Interviewer: This site on a VRR-NUC domain-containing protein mixes oily and charged side chains across helices, strands and loops. How does a nanobody cover the oily ones without burying unpaired charges?

The target: MQKITERYIEEQLVKTVKAHQGLCLKLNSISLTGLPDRLVLLPGGKCAFVEVKRPGEKLRPIQVKRIKQLMQLGFLCYMLDDLTQIVPIIEEVTSSGV

The starting nanobody, numbered sequentially: EVQLVESGGGLVQPGGSLRLSCAASGRTSYLETMAWFRQAPGQEREFVAGINWILDETLYADSVRGRFTNSRDNSKNTLYLQMNSLRAEDTAVYYCAARRGPGLGPYSDESLFHYWGQGTLVTVSS

Here is the predicted structure of the unmutated complex.
């Protein structure tokens, strides 16, 4: 059975976010390491941070630290490692009160 | 289907302790985040403490920090809330909640929780 790559999952996330009238921004920060891979922006001022991983891959310690910081500030955070999670994530972010 | 069952509530004097349990059963493989909320009479339900199984992290509301401790028993899918130094303002119905899917946080937004227990009453009476 072929393994699904992180890149493929990320590409499907980007495609699905666009299909829901959103933007899926790649986060690249020289000054702050360990940020989640993507910032998902959806209609209504909704947003979430999404870390994309291959199935079974774990968060690195610096990524855990950053996710904890974002959570303490009140932002939605996700670890995405399965294609079936993409639509539920988008629906949850769209319907959030945050 | 997931079921959450709380236990351990009761009547206690100020300064006393109680330990609440929340047993999760059913298809628990999707439960990445669990939390305790509480609701006093006439008040909105408020966050108490939360844990995410992936992060192995517990966060606490400021009002309970240092007095309450979340812990878990992975072999039984049980979340515990140890409540020490109880005060009259801790009187409430305590609810266990769980969130399915890949969400890591935040824990404090009750609208993100898909499964709720029936609640267990904690009364702190002088």

Designer: The starting design offers few clues, since it has no reliably placed complex. Every structure and binding effect here comes from computation rather than laboratory measurement.

Interviewer: Does changing the binder's Pro102 to Leu, in CDR3, gain or lose affinity?

Designer: It is predicted to lose affinity. Leucine frees a backbone that proline restrains, but neither design docks convincingly, so the cause is unclear.

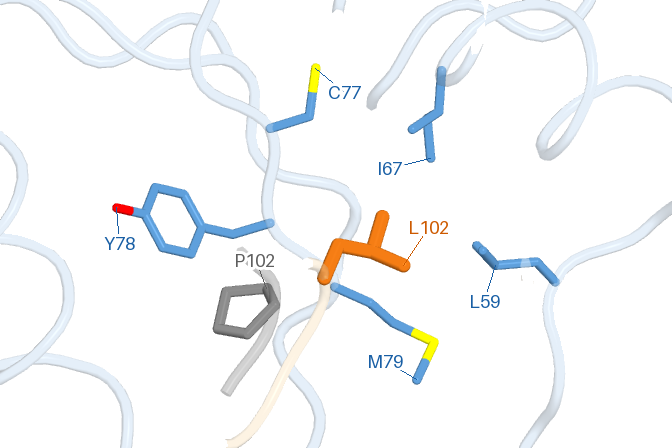
Pro102 to Leu, old binder overlaid on the new pose, with the old side chain gray, the new orange, and target residues including Cys77 and Tyr78 blue. The close-ups each come from a single predicted structure, whose polar contacts are dashed; the text goes by what most predictions agree on, which may be fewer bonds.

Interviewer: Would Pro106 to Thr, also in CDR3, bind less well than the current lead?

Designer: Yes, the prediction is weaker binding. Losing the ring may loosen the loop, though placement stays uncertain.

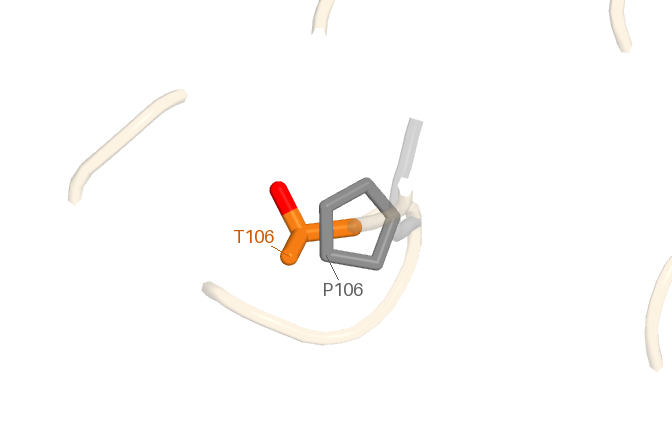
Pro106 to Thr, old binder overlaid on the new pose, with no target residue close enough to draw.

Interviewer: Is Pro102 to Asp worse at binding?

Designer: It is modelled as worse, again without dependable contacts. Oily and acidic replacements both lose, hinting that proline itself matters.

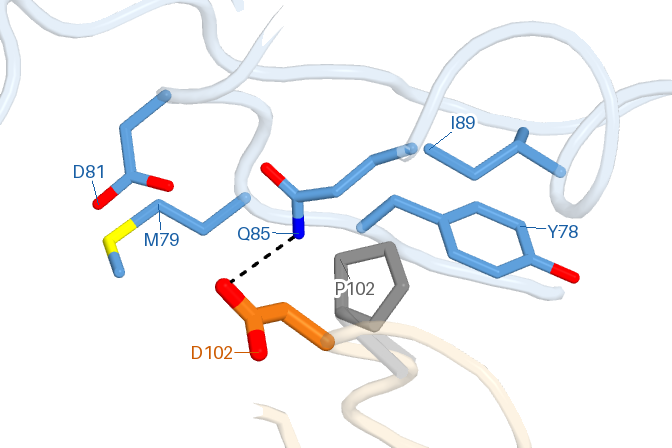
Pro102 to Asp, with target Tyr78, Asp81 and Ile89.

Interviewer: Does Glu32 to Tyr, in CDR1, bind more or less avidly?

Designer: About equally, by prediction. Trading an acid for an aromatic ring leaves the docking unresolved, and the current lead stays.

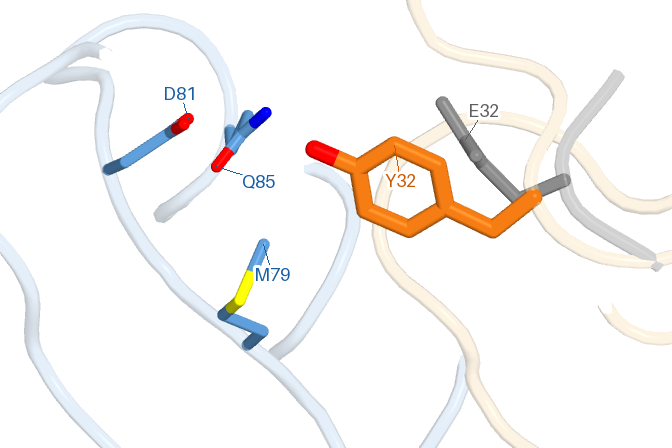
Glu32 to Tyr, with target Met79, Asp81 and Gln85.

Interviewer: Is it true that Asp109 to Leu, in CDR3, binds more poorly?

Designer: No, computed binding is comparable. Replacing this charge with an oily group yields no settled pose and isn't kept.

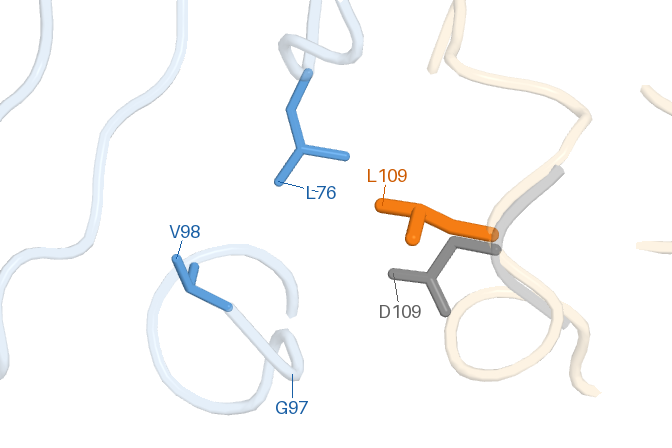
Asp109 to Leu, with target Leu76, Gly97 and Val98.

Interviewer: What happens with Arg99 to Gly, in CDR3?

Designer: Predicted binding weakens. Glycine removes the side chain and adds flexibility, but there are no trustworthy contacts to compare.

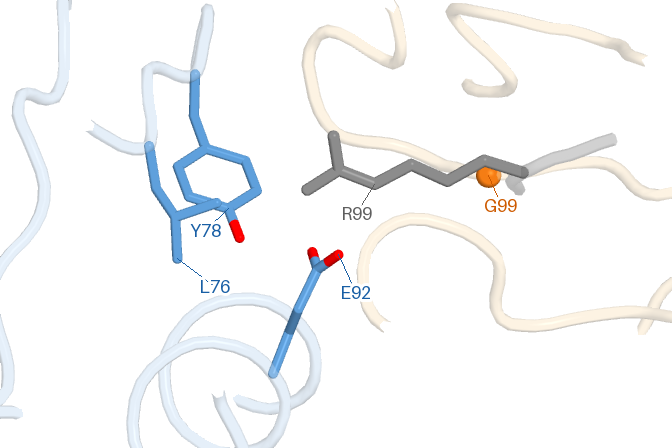
Arg99 to Gly, with target Leu76, Tyr78 and Glu92.

Interviewer: Is Tyr107 to Met, in CDR3, likely to gain or lose affinity?

Designer: Likely neither. The tyrosine had no dependable placement, and the methionine makes no consistent contact with the target. Tyrosine stays.

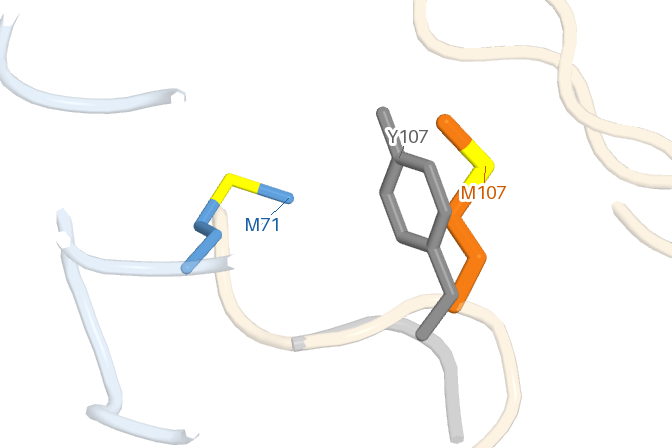
Tyr107 to Met, with target Met71.

Interviewer: Would Leu112 to Arg, in CDR3, bind less well?

Designer: No, about as well in the model. Where leucine's placement was uncertain, arginine rests against the target's Leu76 and Glu92, hydrogen-bonds to Tyr78 and forms a salt bridge with Glu92. Those contacts don't explain the flat result, and the mutation isn't kept.

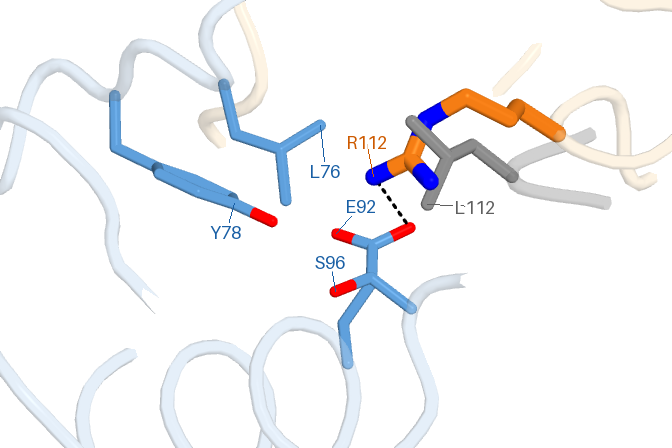
Leu112 to Arg, with target Leu76, Tyr78 and Glu92.

Interviewer: Is Arg99 to Ile worse than the current lead?

Designer: Yes, it is predicted to be worse, and the complex remains unresolved. Oiliness alone apparently isn't enough here.

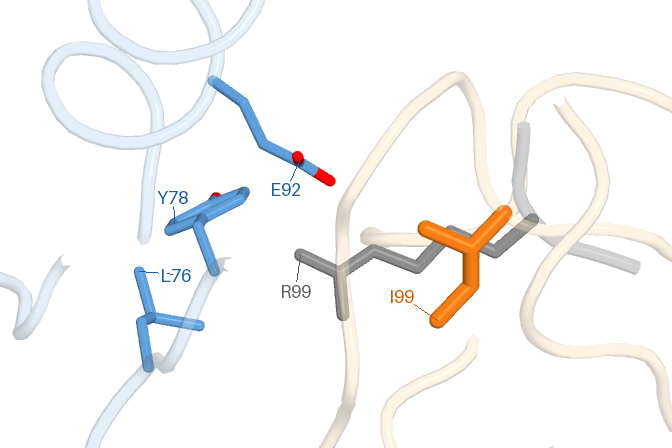
Arg99 to Ile, with target Leu76, Tyr78 and Glu92.

Interviewer: Does Arg99 to Tyr bind more or less avidly?

Designer: More avidly, the model says. Arginine had no reliable placement, whereas tyrosine lies against the target's Leu76. A broad ring may cover that leucine in a way glycine and branched isoleucine cannot. This mutant becomes the current lead.

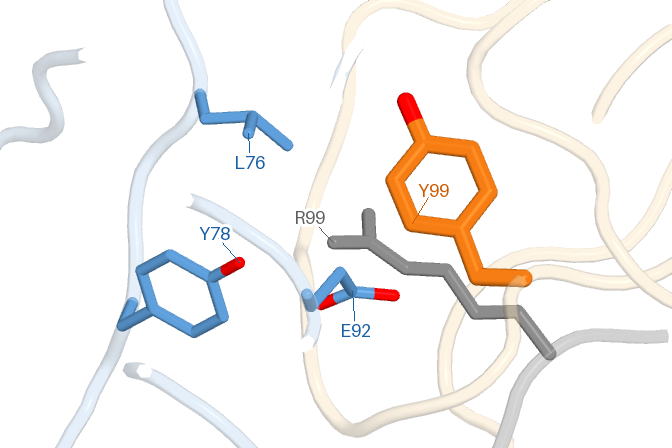
Arg99 to Tyr, with target Leu76, Tyr78 and Glu92.

Interviewer: Is it true that Tyr99 to Ser binds more poorly?

Designer: Yes, far more poorly by prediction. The Leu76 contact disappears along with any convincing pose. Serine also has a hydroxyl, so the ring seems to be what counts.

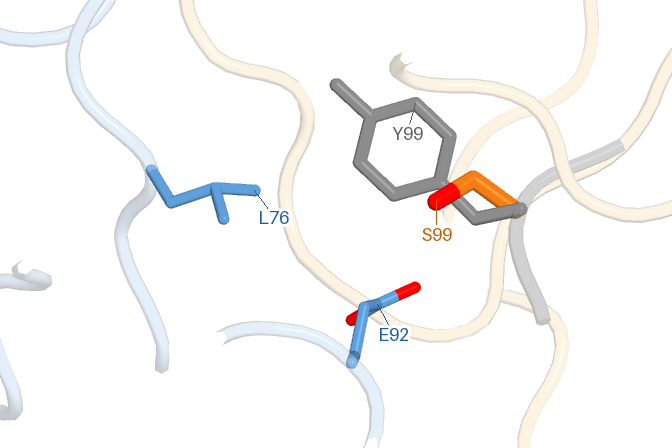
Tyr99 to Ser, overlaid on the earlier pose, with target Leu76 and Glu92.

Interviewer: What happens with Gly103 to Ala, in CDR3?

Designer: Predicted binding improves greatly. Alanine keeps glycine's backbone hydrogen bond to the target's Glu92 and adds a methyl against Tyr78. The binder's Pro106 also gains contact with the target's Met71. The methyl probably fills a small space while steadying the loop. The current lead now carries Tyr99 and Ala103.

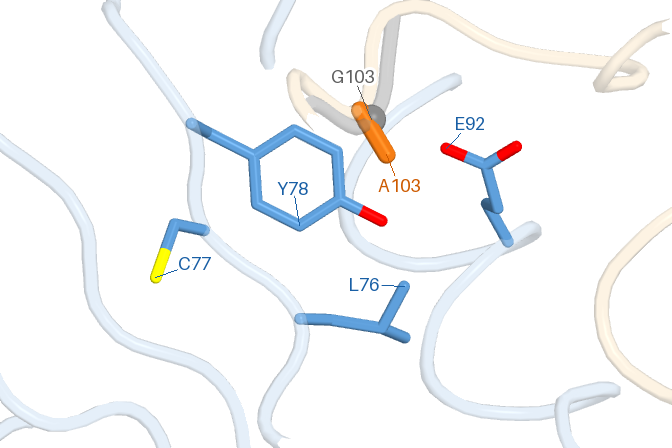
Gly103 to Ala, with target Leu76, Tyr78 and Glu92.

Interviewer: On this background, does Pro102 to Leu gain or lose affinity?

Designer: It is expected to lose a great deal. Proline nestles against the target's Tyr78, Pro88 and Ile89, while the leucine mutant has no reliable docking. Leucine is oily too, so shape or rigidity probably matters.

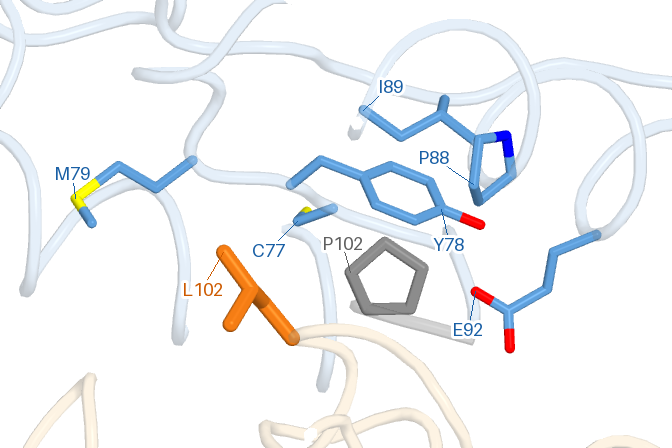
Pro102 to Leu, overlaid on the earlier pose, with target Tyr78, Pro88 and Ile89.

Interviewer: Would Ala103 to Glu bind less well?

Designer: Yes, much less well in the model. Alanine's contacts with the target's Tyr78 and Glu92 give way to an unresolved complex. Glutamate may be too bulky, and would bring negative charge near Glu92.

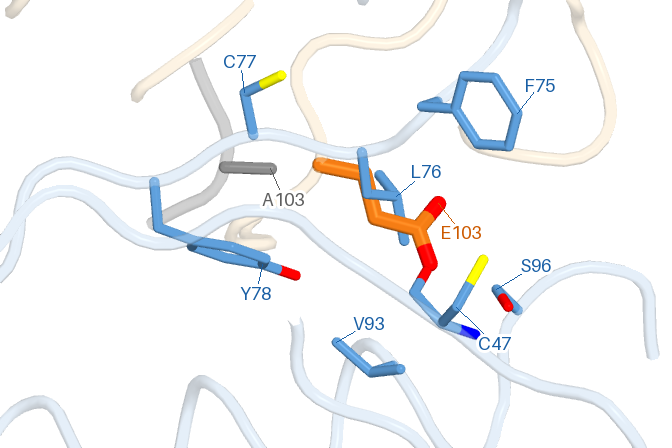
Ala103 to Glu, overlaid on the earlier pose, with target Phe75, Leu76 and Tyr78.

Interviewer: Is Pro102 to Ala worse at binding?

Designer: It is predicted to be far worse. Proline's packing on the target's Tyr78, Pro88 and Ile89 goes, and no firm pose replaces it. Larger, smaller and charged substitutes all lose, suggesting the ring supplies both fit and backbone shape.

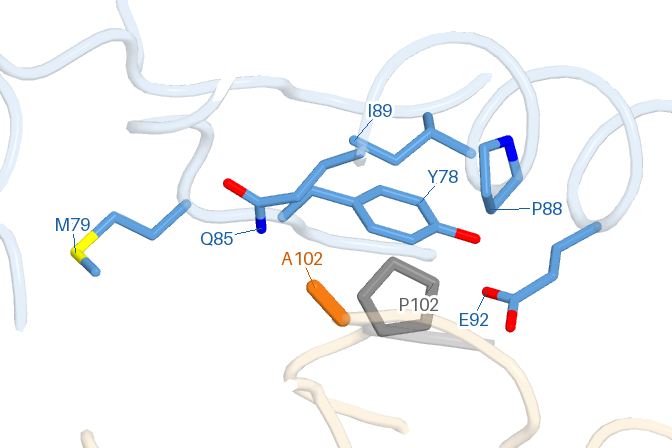
Pro102 to Ala, with target Tyr78, Pro88 and Ile89.

Interviewer: Does Ile54 to Arg, in CDR2, bind more or less avidly?

Designer: More avidly, by prediction. Isoleucine touches the target's Met79. Arginine keeps that packing, hydrogen-bonds to the Met79 backbone and forms a salt bridge with Asp81. Elsewhere, the binder's Glu57 gains a salt bridge with the target's Lys68, while the binder's Leu55 leaves Val64 and Met71, and its Tyr107 leaves Met71. The polar gains seem to outweigh the lost packing, and the mutation is kept.

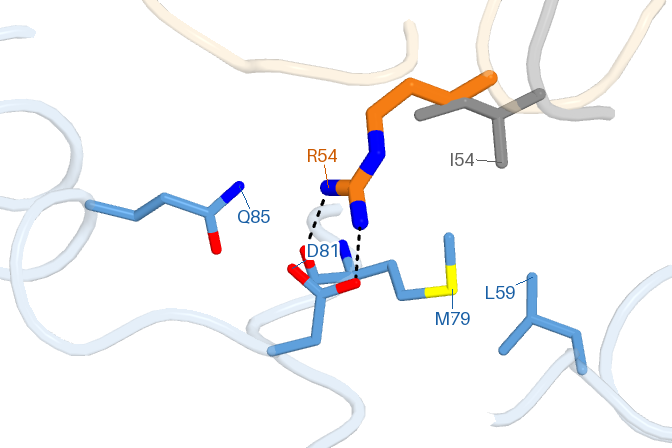
Ile54 to Arg, with target Met79, Asp81 and Gln85.

Interviewer: Which design is best overall?

Designer: The one combining Arg99 to Tyr, Gly103 to Ala and Ile54 to Arg. It is predicted to bind far better than the start, with a confidently modelled interface.

Its sequence: EVQLVESGGGLVQPGGSLRLSCAASGRTSYLETMAWFRQAPGQEREFVAGINWRLDETLYADSVRGRFTNSRDNSKNTLYLQMNSLRAEDTAVYYCAAYRGPALGPYSDESLFHYWGQGTLVTVSS

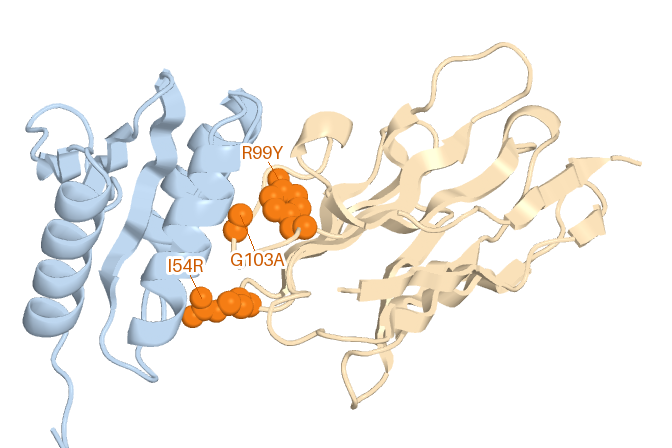
The whole final complex, target pale blue and binder pale orange, with side chains that differ from the start as orange spheres.

Interviewer: What does this target want from a binder?

Designer: The predictions favor a closely fitted CDR3 over the target's hydrophobic patch: an aromatic ring at binder position 99 on Leu76, proline at 102 against Tyr78 and Pro88, and small alanine at 103 against Tyr78. The binder's Leu104 packs on Ile67, Cys77 and Tyr78 and pairs backbones with Cys77, while its Pro106 covers Met71, Gly74 and Leu76. The backbones of binder Gly101 and Ala103 hydrogen-bond to Glu92.

Around that patch, they favor complementary charges, with binder Arg54 meeting Asp81 and binder Glu57 meeting Lys68. The binder's Tyr30 touches Pro88 and hydrogen-bonds to the Thr84 backbone. Positions 30, 57, 101 and 104 go unmutated, so their roles rest on modelled contacts alone.

The predictions argue against replacing either CDR3 proline, putting a small or branched residue at 99, or placing a bulky acid at 103.